# Side-chain changes in a minibinder against a Haemophilus Sel1 repeat family protein

Target sequence: MNKFKITVTTILLGLSLISVSTYTSAWTAEQSKIAAAMSDRLMQAVNEVEARNYSKAIEYAEPVANTPITEYNQEIVVMAQFFLGYSHLAKKNKKKAILWLQKACKNGHSDSCEMLENNKK

Starting binder sequence: MSELVKRFRERFQRLFEEAAEAEEGAGGSTDEDEEAKAAQEKYAKHMEYLLKLMEKLEEDFIEKQ

A model of the two together, with the target as the first chain:
């Protein structure tokens, strides 16, 4: 196995300044912490979903679902959009449920697309 | 949705390997590396739970239609 030096961490190098060329999608420590925080928040939302507290679930999930999608967060954001759609359906808020399920569908969650078709009936 | 879980794990693993390869140029581990690893492990555990729950709710909704 080849040894490779890891420039991302020495990037503390915010001081070295050359890190502009690190656009190549390496997970930084900061991005990992942001992702973990988003997952903590979404876990709170789904605990409320399981308790059938859909208004609280929506409150917790909305910030995650509204985060601009990047190559690092697509999965968690899409799941948040699904849980919002599901929670709005459970509250019979059909217009909002369709909105969020459409977002999840466009962002790669094919089962949300299927749920939209069933809901249009 | 095991396929979404597989894609997540493959993408997540590849990103960590790319970061590890980039860090090799630095020549040393730091507390940031350990914090990043802990954050990544937390995220992966949460994602696994969230994906399973999402799949369960999808099946439940579809069956009740």
């Amino acid at each position: 196995m080849n040894k490779f030096k890891i420039t991302v961490t020495t990037i503390l190098l915010g001081l070295s300044l050359i890190s502009v060329s690190t656009y190549t999608s390496a997970w930084t420590a900061e991005q990992s912490k942001i992702a973990a925080a988003m997952s903590d928040r979404l876990m709170q939302a789904v605990n409320e979903v399981e308790a059938r507290n859909y208004s609280k679930a929506i409150e917790y999930a909305e910030p995650v679902a509204n985060t601009p999608i990047t190559e690092y967060n697509q999965e968690i954001v899409v799941m948040a959009q699904f849980f919002l759609g599901y929670s709005h359906l459970a509250k019979k808020n059909k217009k909002k449920a369709i909105l969020w399920l459409q977002k999840a569908c466009k962002n790669g969650h094919s089962d949300s697309c299927e749920m939209l078709e069933n809901n249009k009936k | 949705m095991s396929e979404l879980v597989k894609r997540f794990r493959e993408r997540f693993q590849r990103l960590f390997e790319e970061a590890a390869e980039a860090e090799e140029g630095a020549g040393g581990s730091t507390d940031e590396d350990e914090e990043a690893k802990a954050a990544q492990e937390k995220y992966a555990k949460h994602m696994e739970y969230l994906l399973k729950l999402m799949e369960k709710l999808e099946e439940d909704f579809i069956e009740k239609q």

The site on this Sel1 repeat protein is mostly helical. Target Leu42, Met43, Val46, Ile76, Met79, Phe82 and Phe83 form a hydrophobic surface, bordered by acidic Asp40, Glu50, Glu75, Asp111 and Glu114. The 65-residue binder lays its second helix along this surface, while its first helix reaches target Trp27, Glu71 and Glu75. All structures and outcomes here are computed, not measured.

Each round alters the baseline, the best design so far, and its changes carry forward only if they yield a new baseline. Changed residues always belong to the binder.

## Round 1: D33T/K42Y/M54F/Q65D

Binder Lys42 forms a salt bridge with target Asp40, and Met54 lies against target Met79, Phe82, Phe83 and His109. Asp33 has no stable partner, and terminal Gln65 grazes target Asn118.

The variant scores far below the baseline. It cannot be placed reliably on the target, so contacts cannot identify the cause.

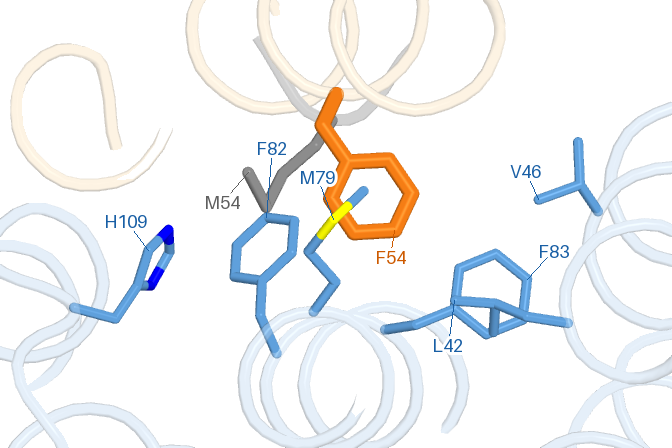
M54F among target Met79, Phe82, Phe83 and His109, with the old side chain gray, the new one orange and target residues blue. Here and below, any dashes link polar atoms that lie close in one sampled model; some don't hold up in repeat predictions, and the text doesn't count them.

## Round 2: M1E/A19L/A20E/K42R

Binder Met1 and Ala19 brush target Asp111 and Trp27, respectively. Ala20 has no lasting contact, and Lys42 pairs with target Asp40.

Predicted affinity is essentially unchanged. Arg42 keeps the salt bridge, suggesting that either positive side chain serves. The binder moves, engaging its Leu4 while its Tyr43 leaves target Trp27 and Ile76.

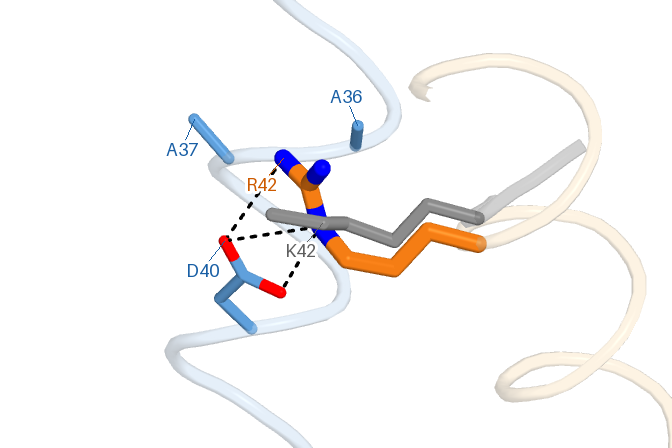
K42R beside target Ala36, Ala37 and Asp40.

## Round 3: F8L/A20N/E24A/E58T

In the first helix, Phe8 rests on target Glu75, while Ala20 and Glu24 lack partners. Second-helix Glu58 touches target Phe82 and hydrogen-bonds to His109, but sits near the like charge of Asp111.

The design scores level with the baseline. Leu8 loses its contact, and Thr58 meets target Asp111 and Met115. Relief of repulsion may offset the lost interactions.

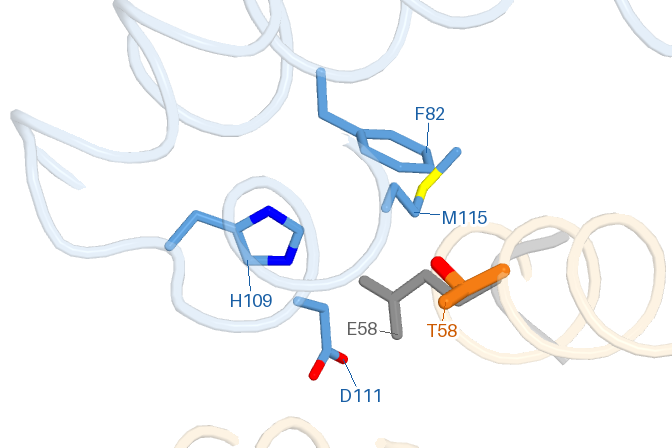
E58T with target Phe82, His109, Asp111 and Met115.

## Round 4: G25R/Q40R/L50M/E58T

Binder Gly25 skims target Phe4, and Gln40 hydrogen-bonds to target Ser32. Central Leu50 contacts target Leu42, Met43, Val46, Met79 and Phe83, while Glu58 lies by target Phe82, His109 and Asp111.

Predicted binding is stronger, and this becomes the baseline. The binder settles differently, with Arg25 free, Arg40 against target Ser32 and Met50 keeping leucine's partners. Flexible methionine may fit the hydrophobic surface better. Thr58 removes a repulsion, although it brought no net gain in round 3, and no single change can be credited.

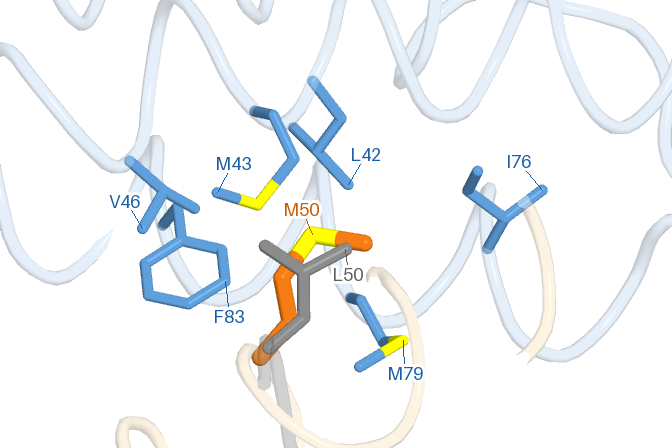
L50M among target Leu42, Met43, Val46, Ile76, Met79 and Phe83.

## Round 5: A36Q/M47W

On the second helix, Ala36 touches target Ala29, and Met47 lies across target Glu75, Ile76 and Met79.

Predicted affinity is lower. Both new residues keep the same partners, so the contacts leave the loss unexplained.

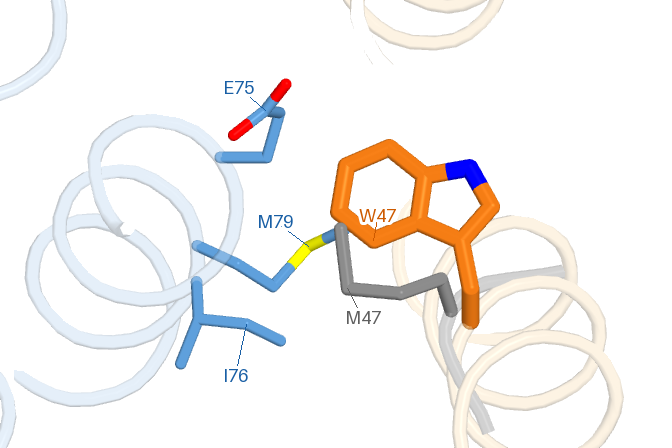
M47W beside target Glu75, Ile76 and Met79.

## Round 6: F8N/L57W/T58W/Q65H

Binder Leu57 sits on target Phe82, Phe83 and Tyr86, and Thr58 on target Asp111 and Met115. Phe8 meets target Glu75, and Gln65 grazes target Asn118.

This variant scores below the baseline. Trp57 trades target Phe82 for Val49, Trp58 retains only target Met115, and Asn8 and His65 make marginal contacts. Adjacent tryptophans may be too bulky, since the binder shifts and its Leu53 leaves target Phe83.

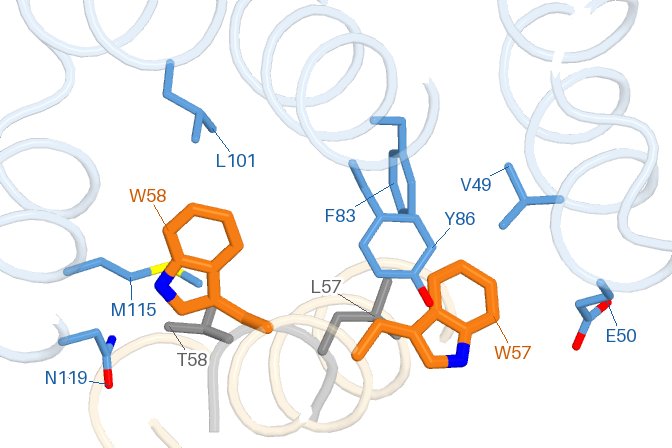
L57W/T58W with target Val49, Phe83, Tyr86 and Met115.

## Round 7: L53Q/M54F

Binder Leu53 contacts target Glu50 and Phe83, while Met54 meets target Met79, Phe82, Phe83 and His109.

Predicted binding is about the same. Phe54 keeps methionine's partners, Gln53 moves to target Val46, and binder Asp60 gains a hydrogen bond to target Tyr86. Phenylalanine can thus be accommodated, and probably does not explain round 1 by itself.

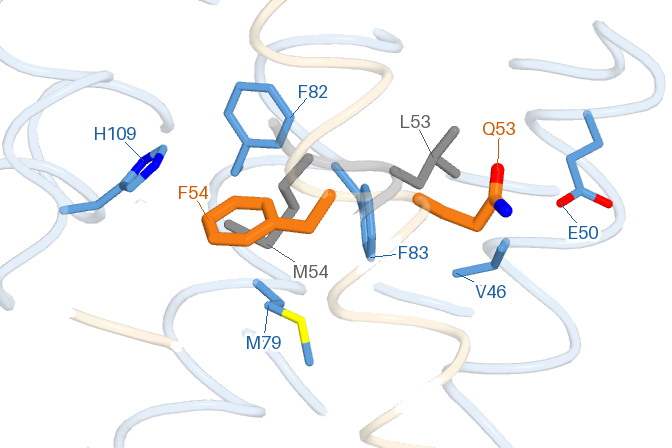
L53Q/M54F with target Val46, Glu50, Met79, Phe82 and Phe83.

## Round 8: M54S/T58I

Binder Met54 covers the patch around target Phe82, and Thr58, one turn along, touches target Asp111 and Met115.

The pair scores on a par with the baseline. Ser54 keeps only target Phe82, which Ile58 now reaches along with Asp111. Either methionine's broad contact is dispensable or isoleucine compensates for it.

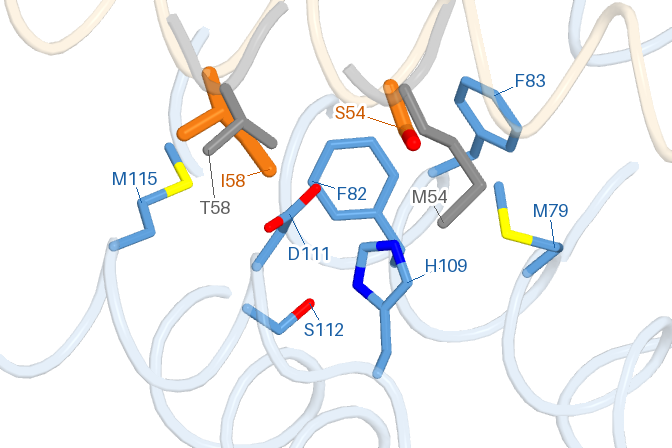
M54S/T58I near target Met79, Phe82, Asp111 and Met115.

## Round 9: S2R/L53I

Binder Ser2 lightly touches target Ser110, and Leu53 lies against target Glu50 and Phe83.

There is no appreciable change in predicted affinity. Arg2 finds no partner. Ile53 keeps leucine's contacts and adds target Val46, which binder Tyr49 loses, so the effects may cancel.

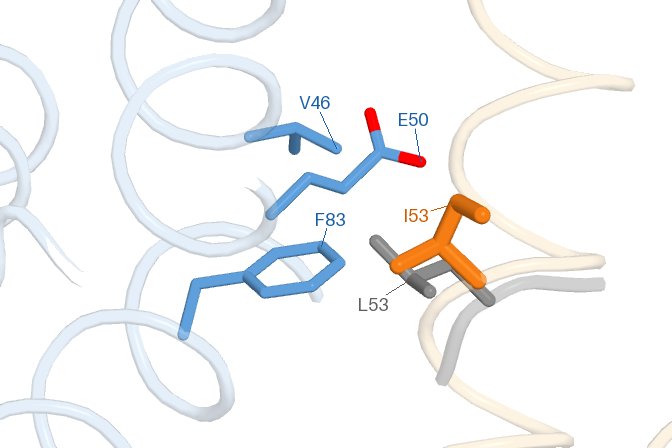
L53I beside target Val46, Glu50 and Phe83.

## Round 10: E18M/K42N/H46Y/F61N

Binder Lys42 pairs with target Asp40, His46 hydrogen-bonds to target Ser39, and Phe61 covers target Leu89 and Met115. Glu18 skims target Tyr23, Thr24 and Ser25.

Predicted binding is weaker. Met18 and Asn42 have no stable contacts, and Tyr46 keeps its neighbors without the hydrogen bond. Asn61 bonds to target Asn119 but leaves Leu89. The lost polar links and reduced hydrophobic cover could both contribute.

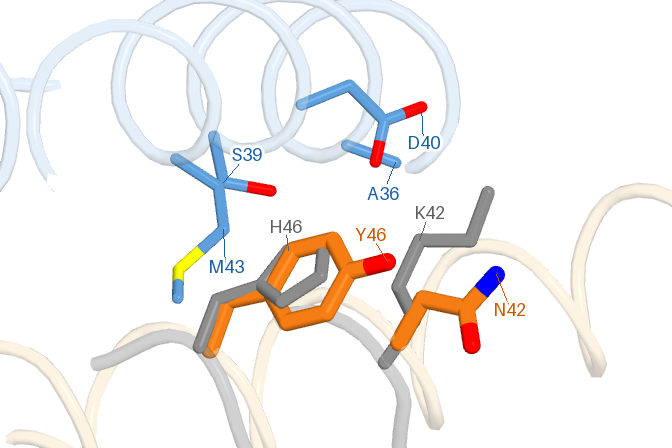
K42N/H46Y with target Ala36, Ser39, Asp40 and Met43.

## Round 11: S2L/M54L/L57V/I62K

Binder Met54 and Leu57 share target Phe82 and Phe83. Ile62 rests on target Glu114, and Ser2 brushes target Ser110.

The design scores below the baseline. Leu54 loses target Met79 and His109, Val57 loses target Phe83, and Leu2 and Lys62 lack partners. Since round 8 tolerated less contact at position 54, the losses at 57 and 62 may matter more.

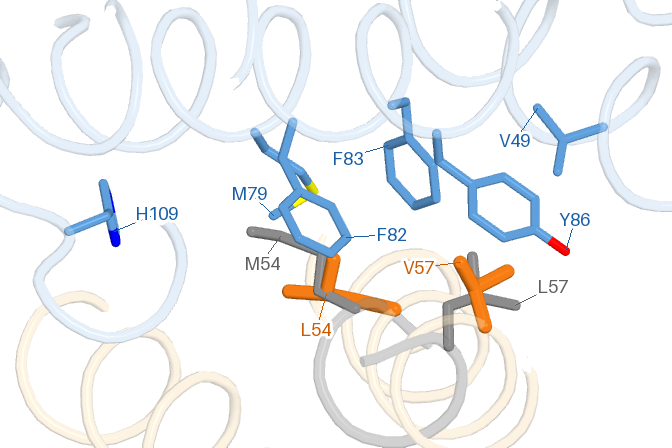
M54L/L57V among target Met79, Phe82, Phe83, Tyr86 and His109.

## Round 12: S2T/M47R/L51P/Q65D

Binder Met47 and Leu51 both contact target Met79, with Met47 also reaching target Glu75 and Ile76. Ser2 and Gln65 make only glancing contacts.

Predicted affinity is far lower, and no dependable binding arrangement emerges. Proline lacks the backbone hydrogen needed within a helix and plausibly disrupts this one, while arginine would bring charge to a partly hydrophobic patch.

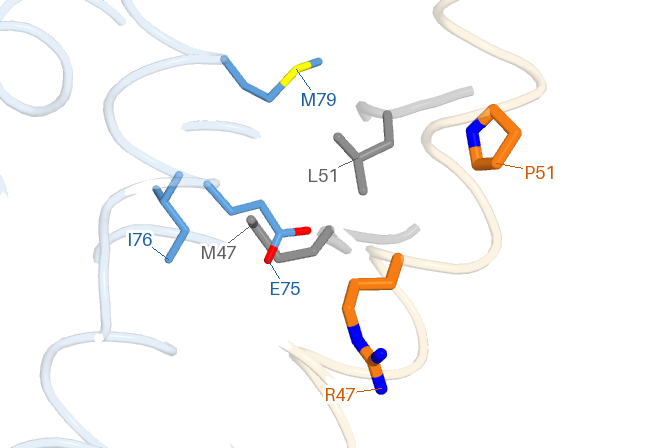
M47R/L51P with target Glu75, Ile76 and Met79.

## Round 13: L4Y/M47W/L53K/M54F

Binder Leu4 touches target Glu75 and Val78, and Met47 spans target Glu75, Ile76 and Met79. Leu53 meets target Glu50 and Phe83, and Met54 the patch around target Phe82.

The combination has weaker predicted binding. Lys53 gains a salt bridge to target Glu50 but leaves Phe83, and Trp47 loses target Ile76. Tyr4 turns toward target Gly108 and His109, while Phe54 keeps its partners. Tryptophan at 47 is suspect, as it also appeared in round 5, but neither round isolates it.

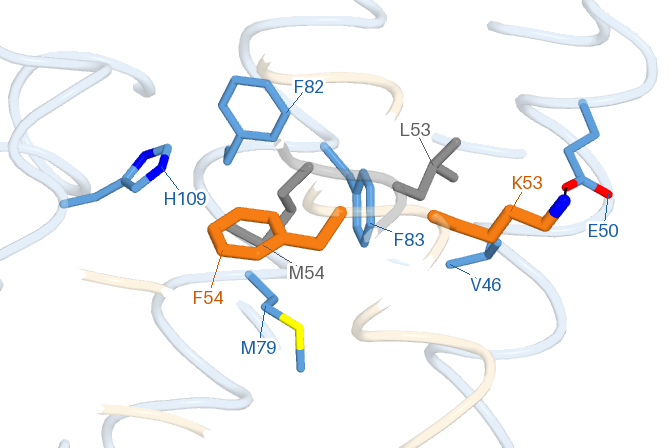
L53K/M54F with target Val46, Glu50, Met79, Phe82 and Phe83.

## Round 14: R7E/Q65E

First-helix Arg7 and terminal Gln65 only just reach target Gln74 and Asn118, respectively.

The variant scores below the baseline. Neither glutamate holds a contact, and the binder moves, separating its Leu15 from target Trp27. Added negative charge may be unfavorable near this acid-bordered site.

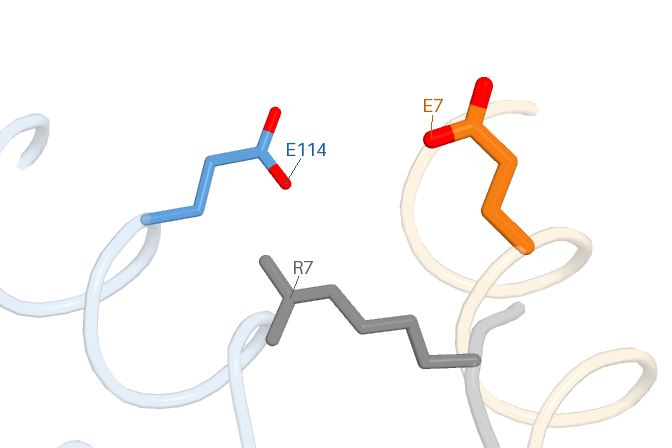
R7E and target Glu114, with the old binder superimposed on the new pose.

## Round 15: K45V/M47Y/E55R/F61Y

Binder Lys45 and Glu55 have no lasting partners. Met47 contacts target Glu75, Ile76 and Met79, and Phe61 lies on target Leu89 and Met115.

Predicted affinity is higher, making this the new baseline. Arg55 forms salt bridges with target Asp111 and Glu114, plus a backbone hydrogen bond with Asp111. Tyr61 preserves the ring's contacts and hydrogen-bonds to target Asn119. Val45 stays free, and Tyr47 loses target Ile76 as the binder repositions. The new polar links are a likely, though not isolated, source of the gain.

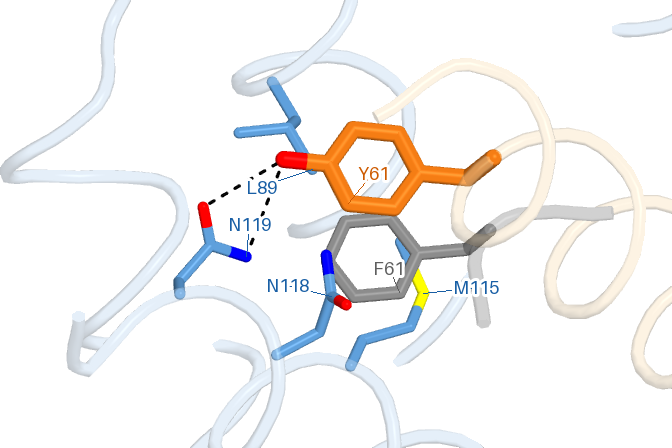
F61Y beside target Leu89, Met115, Asn118 and Asn119.

## Round 16: A22M/M54A

First-helix Ala22 has no stable contact, while Met54 meets target Met79, Phe82, Phe83 and His109.

The design scores above the baseline and replaces it. Met22 grazes target Ser25, and Ala54 touches only target Phe82. Binder Arg40 gains a hydrogen bond to the backbone of target Trp27, and binder Leu51 regains target Met79, although Leu57 leaves target Phe82. The smaller side chain may let the helix reseat, but Met22 could also contribute.

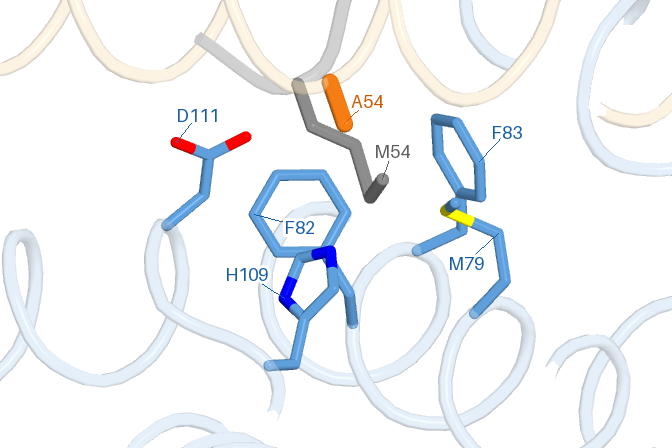
M54A among target Met79, Phe82, Phe83, His109 and Asp111.

## The combined changes: A22M/G25R/Q40R/K45V/M47Y/L50M/M54A/E55R/E58T/F61Y

The best design accumulates rounds 4, 15 and 16. It scores far above the start, and its interface is modelled with confidence.

Final binder sequence: MSELVKRFRERFQRLFEEAAEMEERAGGSTDEDEEAKAAREKYAVHYEYMLKLARKLTEDYIEKQ

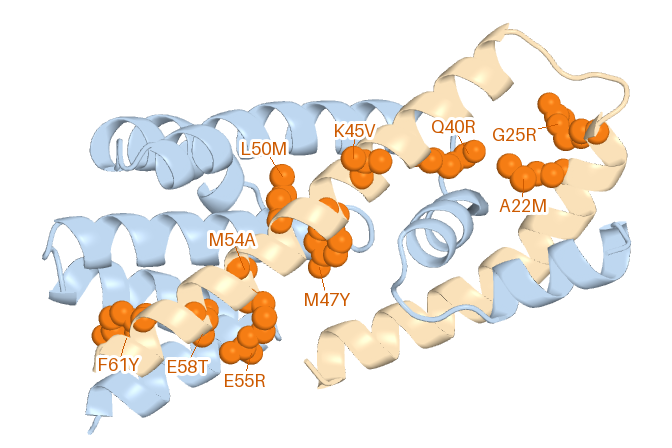
The final complex, with the target pale blue, the binder pale orange and side chains that differ from the start as orange spheres.

## What this target wants from a binder

The predictions favor an unbroken second helix with a hydrophobic face. Binder Met50 sits centrally on target Leu42, Met43, Val46, Ile76, Met79 and Phe83, flanked by binder tyrosines at 43, 47 and 49 and leucines at 51, 53 and 57. Position 54 need not be large: alanine appears in the best design despite touching less than methionine.

Around this core, they favor complementary polar groups. These include positive residues at binder 42 for target Asp40 and at 55 for target Asp111 and Glu114, with neutral threonine nearby at 58. Binder Arg40, His46 and Tyr61 supply hydrogen bonds to target Ser32, Ser39 and Asn119, respectively, and binder Arg11 pairs with target Glu75.

The predictions disfavor designs with proline in the binding helix, tryptophan or arginine at 47, paired tryptophans at 57 and 58, or added acids at 7 and 65. Losing the polar links at 42 and 46, or contact at 57 and 62, also accompanies lower predicted affinity. Because every round combines changes, each single-position preference remains an inference.